Minibinder variants against bacterial glycine cleavage system H protein

The target is a bacterial glycine cleavage system H protein, the lipoyl-bearing carrier that shuttles intermediates during glycine breakdown. The site lies along its C-terminal stretch, partly helix and partly loop, and takes in a short loop near the N terminus.

Target sequence: MSLLPEHLKYALSHEWAQVEDDRIVRVGITDFAQEELGDLVYVTLPKINQHVRANESCATIESVKTASDISSPVSGEIISINQAVLDNPEKINDSAYEAWLFCVKADDLADVEKLLSHTAYQAMITA

Starting binder, an 88-residue helical minibinder: SYAAMSPEERREYEREIGEGEEEFVRILLIILKGYKEKGAPRRDFERLLRIAEKYKENAEASPFSEEAKRFMISLLDGLLREIREALA

Backbone model:
Amino acid sequence: MSLLPEHLKYALSHEWAQVEDDRIVRVGITDFAQEELGDLVYVTLPKINQHVRANESCATIESVKTASDISSPVSGEIISINQAVLDNPEKINDSAYEAWLFCVKADDLADVEKLLSHTAYQAMITA
Amino acid sequence: SYAAMSPEERREYEREIGEGEEEFVRILLIILKGYKEKGAPRRDFERLLRIAEKYKENAEASPFSEEAKRFMISLLDGLLREIREALA
């Protein structure tokens, strides 16, 4: 098990969220999630300016073993995607908490209140 | 690892896990209430149920003390009851 960054928030579906200024939320998958998936070979990401809803699938990630949907932890507009990860999905395996996927300008930061702290997420994946 | 911890370290770890579980349960209850208010589809409630059931299975199988397990199970049973009532 890896250390969970304490400044991030965590979704039940194993996305992490970094809340930044101006209602910007940076999203990736946890180290737990990339370990469960295995070696990643393909990622799709949402389009710039696309509106996404919290907990609805907006991206996909595929490993040699399986595929998984990725959801945004907050509703809002996609303002940035990480082209480096799109080009080289294995970066997620190397450093999941640095390999962000996309940034959302949140409609309402109240969505963040429904996310888990590192303590609650640790409890969920440890139990 | 848990196995390598001293008895004192294990008690502290279990206390932290218990606090995390309490937050987890509070958050899921908030999500559940939101689902009921917006008329969420049944599959959303079923997903919450599966997540809570998996947590309980893991707690039952864990190496934690019997006291910690009883606390964890009791709290999760309360959450499971609420979700199951919403599915009824």

In the starting model, binder helix 1 runs along the target from K114 to T126 and also meets target L12. Helix 2 reaches target L12, A123, M124 and the terminal A127. All structures and binding effects here are computed estimates that would need confirming by experiment. Each mutant is built from and compared with the baseline, meaning the best design so far.

1. L28K. The predicted interaction with the target suffers greatly. In the baseline, binder L28 on helix 1 rests against target L12, a nonpolar pairing of leucines. The lysine mutant has no reliable bound arrangement, so its contacts cannot be read. A likely cause is the cost of putting a charge against a hydrophobic side chain. L28 stays.

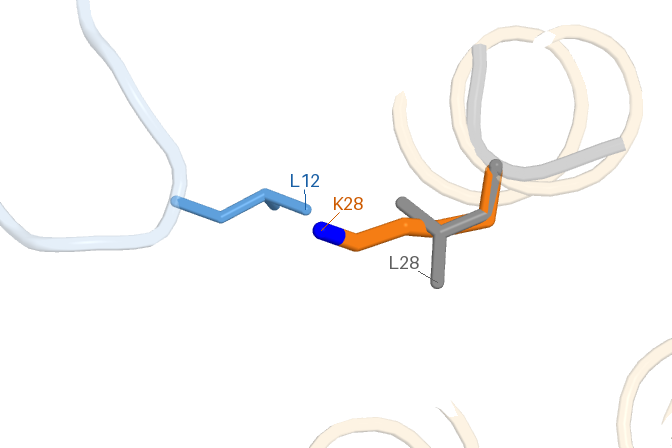
L28K overlaid on the earlier design's pose near target L12, with the old side chain in gray, the new one in orange and target residues in blue. These views use one predicted model apiece and draw its polar contacts as dashes; the text counts only contacts that most of the models share.

2. E21M. Relative to the baseline, this mutant is predicted to be a roughly equivalent binder. Binder E21 on helix 1 only grazes target A123, whereas methionine settles against it. Meanwhile, binder Y55 loses both its packing with A123 and its hydrogen bond to that residue's backbone. The gain and the loss may cancel, and the baseline is unchanged.

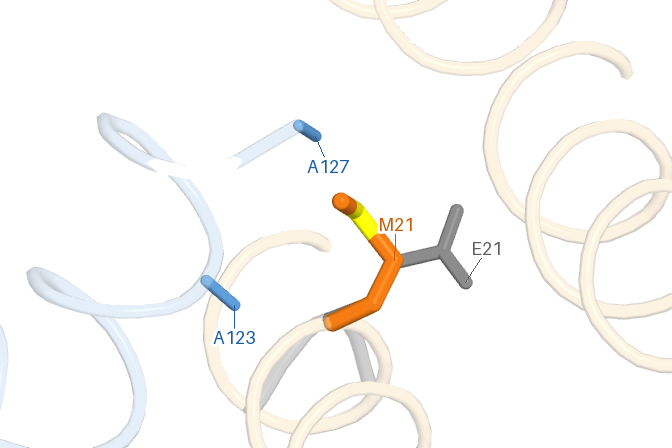
E21M beside target A123 and A127.

3. M72R. The sequence with this change is predicted to bind the target much more tightly. Binder M72 on helix 3 hardly reaches target A127, but arginine hydrogen-bonds to the backbone of target T126. Binder S62, in a loop, gains a hydrogen bond to the target A127 backbone, while binder Y55 and N58 give up their contacts with A127. A long hydrogen-bond donor appears to suit the exposed backbone oxygens at the end of the target chain. M72R enters the baseline.

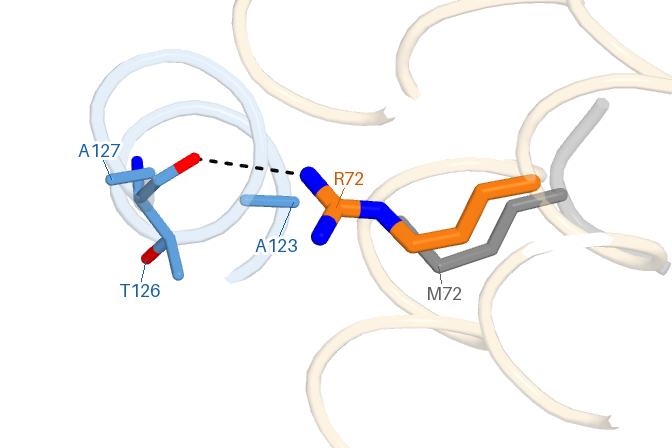
M72R with target A123, T126 and A127.

4. Y13I. With this change, the binder is expected to bind far less strongly. Binder Y13 on helix 1 lies against target T126 in the baseline, and the isoleucine mutant cannot be placed on the target with confidence. A shorter, beta-branched side chain may be unable to supply the reach and flat face of the ring. Y13 is retained.

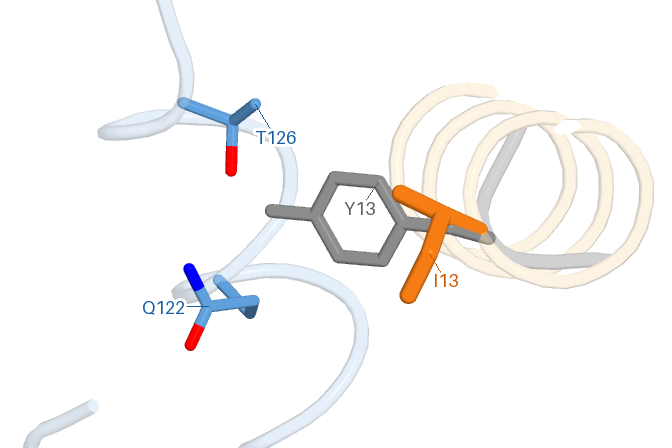
Y13I superimposed on the earlier design's pose, with target Q122 and T126.

5. I27A. The modelled interaction with the target suffers badly. Binder I27 on helix 1 sits against target K114 and L116, while alanine only brushes L116. Binder E23 gains a hydrogen bond to target T119 but loses its bond to the target S117 backbone and its contact with target A120. Binder Y13 also leaves target T126. Removing this nonpolar bulk seems to unsettle the helix along its length, and I27 stays.

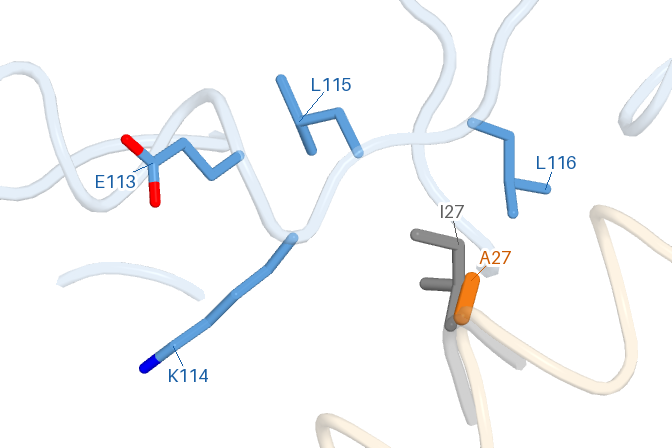
I27A facing target E113, K114, L115 and L116.

6. Y55R. Compared with the baseline, this change makes a far poorer predicted binder. Binder Y55 on helix 2 contacts target A123 and M124 and hydrogen-bonds to the A123 backbone. Arginine keeps the M124 contact and bonds to the backbones of target A123, M124 and T126, but the A123 packing goes, as does the bond from binder S62 to target A127. The new hydrogen bonds may not repay the cost of partly burying a charge near binder R72, though the contacts alone do not settle this. The change is dropped.

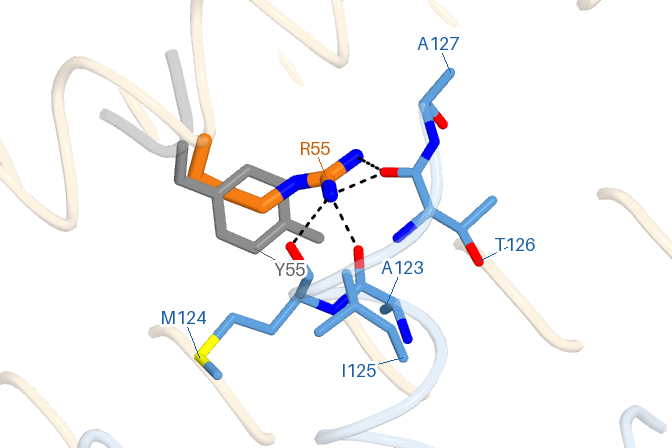
Y55R alongside target residues A123 to A127.

7. Y13F. The sequence carrying this change binds with about the same computed tightness. Phenylalanine at binder position 13 meets target T126 just as tyrosine does. Taken with Y13I, this suggests that the aromatic ring matters in this baseline and the hydroxyl adds little. The baseline keeps Y13.

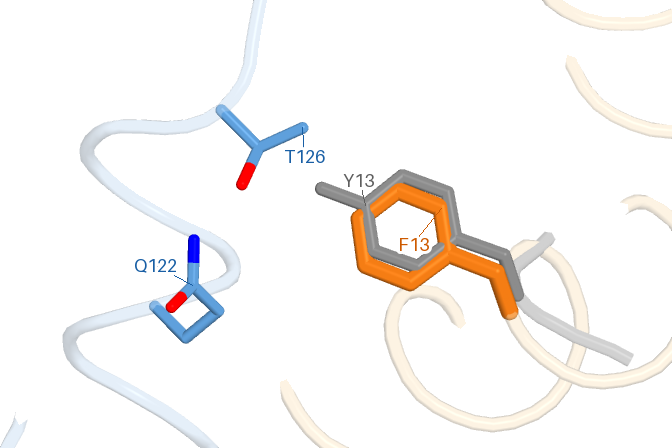
Y13F next to target Q122 and T126.

8. G20V. Changed in this way, the binder is predicted to hold the target much less strongly. Binder G20 on helix 1 lies just within reach of target T119, A120 and A123, and the valine mutant gives no trustworthy model of the complex. Glycine probably lets the two helices approach closely, leaving too little room for a branched side chain. G20 stays.

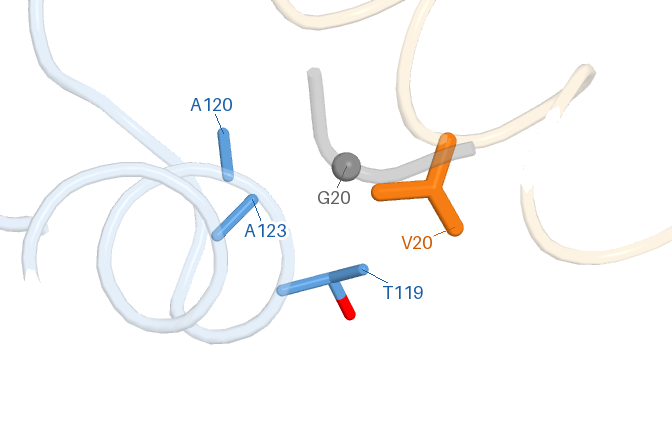
G20V placed on the earlier design's pose, opposite target T119, A120 and A123.

9. R47K. The predicted interaction is essentially unaffected. Binder R47 on helix 2 makes only glancing contact with target L12, S13 and N55, and lysine has no persistent contact with the target. Exchanging one positive side chain for another at the rim plausibly costs little. The baseline stands.

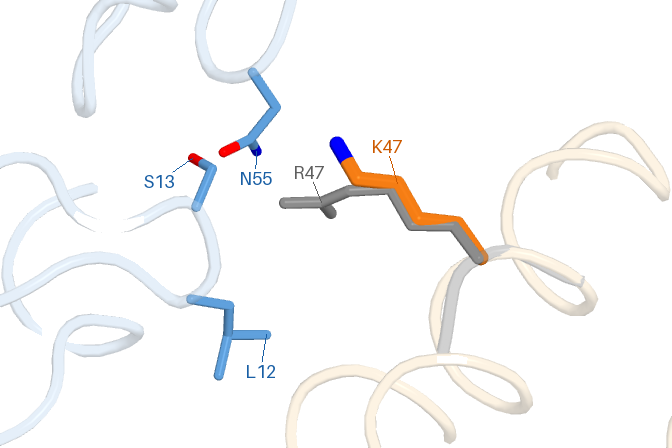
R47K near target L12, S13 and N55.

10. E21M. Relative to the baseline, which now carries R72, this change makes a better predicted binder. As in mutant 2, methionine turns a marginal contact with target A123 into proper packing, and binder Y55 loses its packing and hydrogen bond there. This time, binder E23 also gains a hydrogen bond to target T119, and binder R72 gains one to the target A127 backbone. These additions may explain why a change that was neutral in the starting design helps here. E21M joins M72R in the baseline.

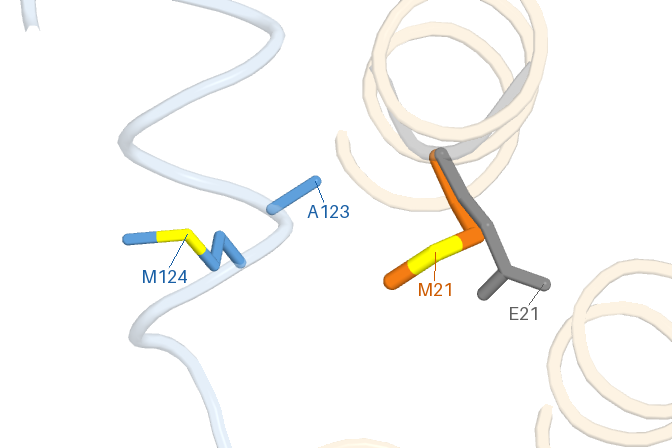
E21M with target A123 and M124.

11. R72S. The sequence containing this change is predicted to bind far more loosely. Binder R72 hydrogen-bonds to the backbones of target T126 and A127, whereas serine makes no lasting target contact. Binder S62 also loses its bond to A127, although binder N58 regains contact with that residue. Serine can donate a hydrogen bond, but it presumably lacks the reach and charge that make arginine useful here. R72 is kept.

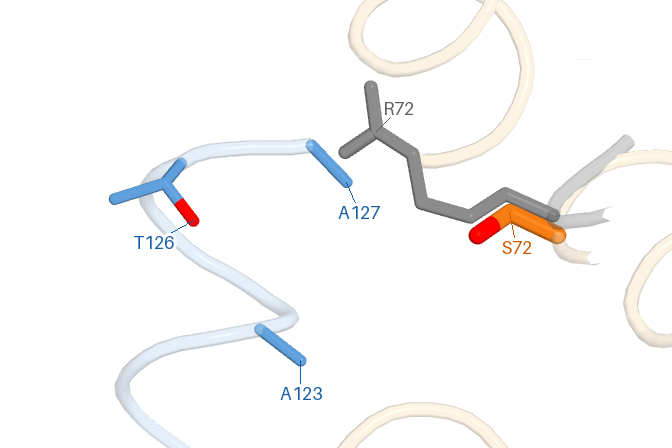
R72S beside target A123, T126 and A127.

12. I27W. If the binder takes this change, it is expected to bind much less strongly. The packing of binder I27 against target K114 and L116 gives way to a complex that cannot be modelled reliably. Since alanine also fares badly, the position seems to need a nonpolar side chain of a particular size, with tryptophan probably too bulky. I27 remains.

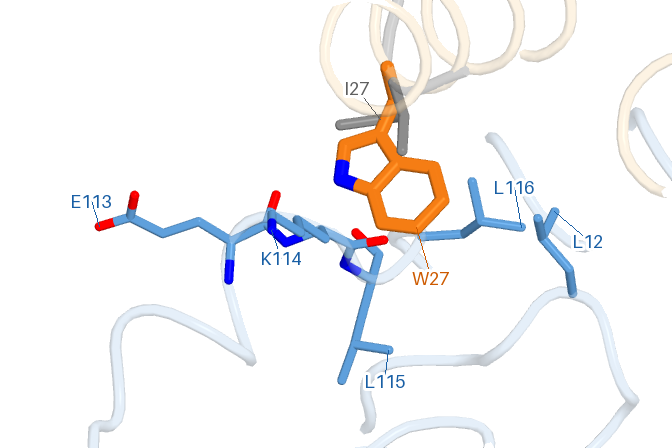
I27W overlaid on the earlier design's pose, with target L12 and E113 to L116.

13. Y55A. The computed interaction with the target benefits. With M21 in place, binder Y55 contacts only target M124, and alanine keeps just a trace of that contact. Binder N58 now hydrogen-bonds to the M124 backbone and lies against target T126 and A127. Binder Y13 and F64 lose contact with T126, and binder F24 with target L12. Removing a ring that has already lost its hydrogen bond may let the target's tail settle closer to helix 2, room that the long arginine of mutant 6 would not offer. Y55A is carried forward.

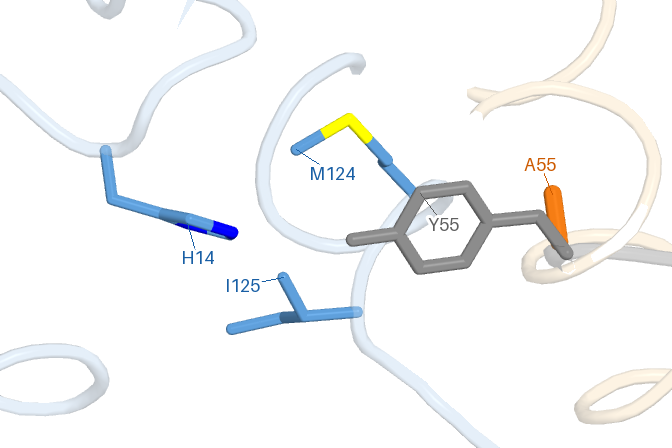
Y55A near target H14, M124 and I125.

14. R72W. Against the new baseline, this mutant is a poorer predicted binder. Binder R72 donates a hydrogen bond to the target T126 backbone, while tryptophan finds no stable contact. Binder F64 regains T126, and binder I17 loses target Q122. Together with the methionine and serine results, this points to arginine's long reach and charged donor group, rather than bulk alone. The baseline keeps R72.

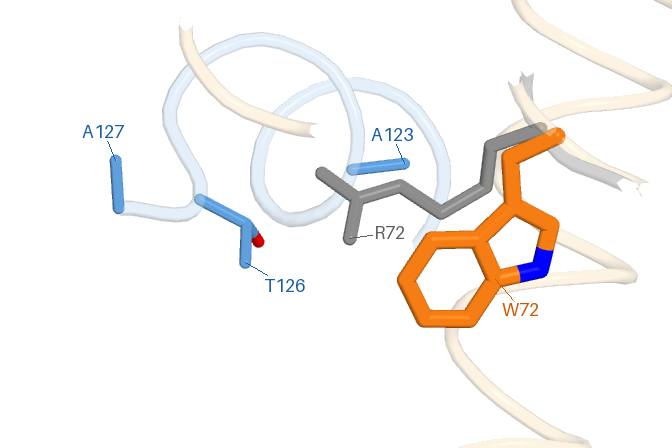
R72W with target A123, T126 and A127.

15. I51A. The sequence with this change is modelled to bind about as tightly as the baseline. Alanine at binder position 51 on helix 2 still touches target L12, as isoleucine does. Binder R47 gains contact with target N55, and binder R72 bonds to the target A127 backbone. On the other side, binder I27 loses target K114, binder L28 loses target L12, binder E23 loses its bond to the target S117 backbone, and binder K38 comes near the like charge of K114. The contacts do not clearly explain why these shifts balance. I51 stays.

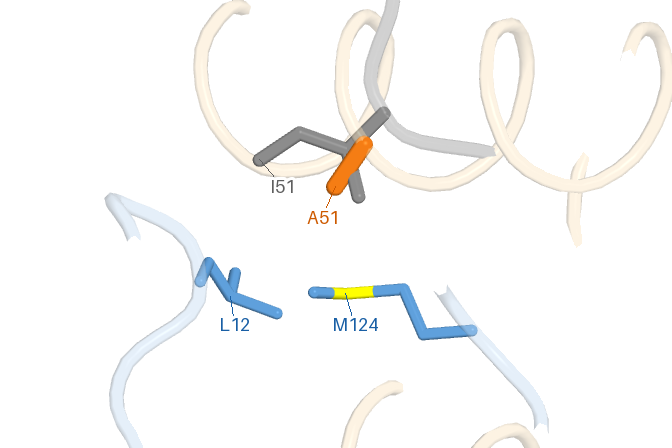
I51A beside target L12 and M124.

16. R47Y. With this change, the binder is expected to bind about as strongly. Binder R47 only skims target L12 and S13, whereas tyrosine lies against L12. The added contact brings no evident advantage, which fits R47K and suggests a tolerant edge position. The change is not adopted.

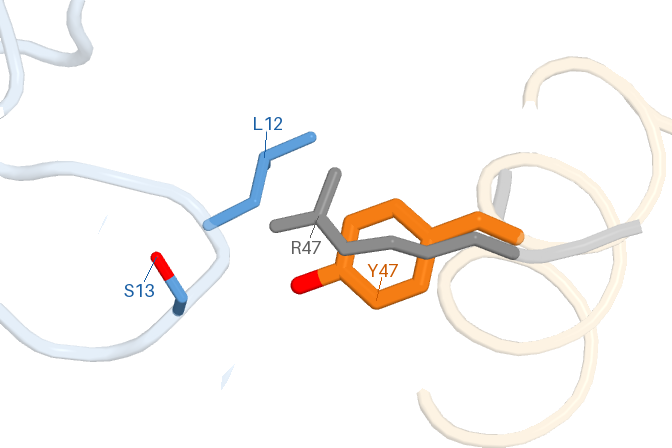
R47Y next to target L12 and S13.

17. N58L. The predicted interaction is largely unaffected. Binder N58 on helix 2 bonds to the target M124 backbone and contacts target T126 and A127. Leucine gives up the hydrogen bond but extends the packing to target I125, and binder R72 adds a bond to the A127 backbone. These gains seem to offset the lost polar contact, and N58 remains.

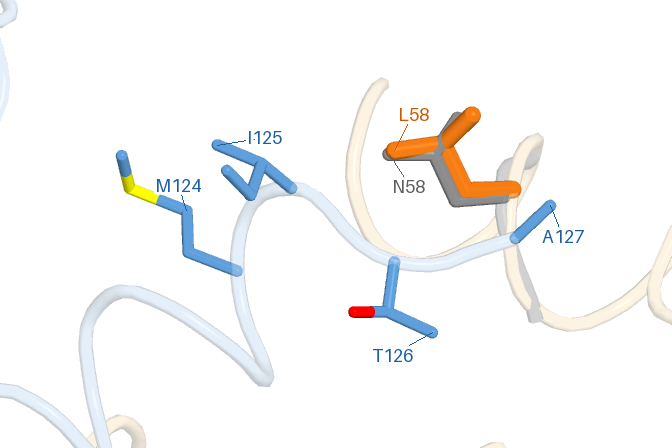
N58L alongside target M124, I125, T126 and A127.

The best design overall is E21M/Y55A/M72R. It is predicted to bind far better than the starting design, and its interface is modelled with confidence.

Final sequence: SYAAMSPEERREYEREIGEGMEEFVRILLIILKGYKEKGAPRRDFERLLRIAEKAKENAEASPFSEEAKRFRISLLDGLLREIREALA

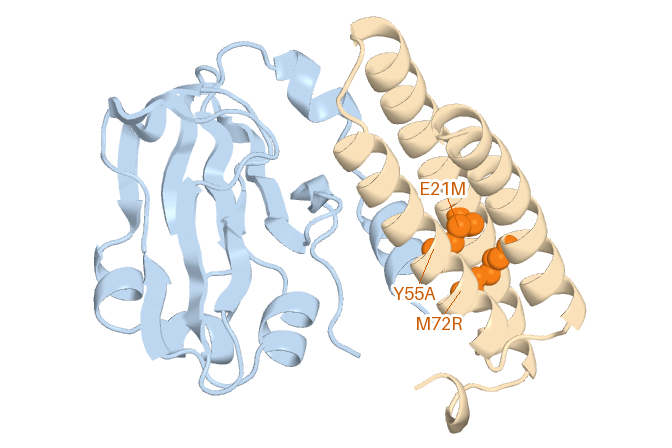
The whole final complex, with the target in pale blue, the binder in pale orange and the side chains changed by E21M/Y55A/M72R as orange spheres.

Against this target, the predictions favor a closely fitted, mostly nonpolar face on binder helix 1. They call for a medium-sized hydrophobic residue at binder position 27 against target K114 and L116, leucine at 28 against target L12, and glycine at 20 where the helices approach. Methionine at binder position 21 covers target A123 and helps in the background containing R72. An aromatic ring is preferred at binder position 13, at least before Y55A removes its target contact. Binder I17, F24 and I31 add packing and binder E23 hydrogen-bonds to target S117, but no mutant tests these directly.

At the target's C terminus, the predictions favor hydrogen bonds to the exposed backbone, above all from arginine at binder position 72, accompanied by binder S62. With M21 and R72 present, alanine is preferred to tyrosine at binder position 55. Binder position 58 accepts asparagine or leucine, and positions 47 and 51 tolerate the changes tried. The binder changes to avoid, by these estimates, are lysine at 28, a much smaller or larger residue at 27, valine at 20, isoleucine at 13, arginine at 55 and loss of the arginine at 72.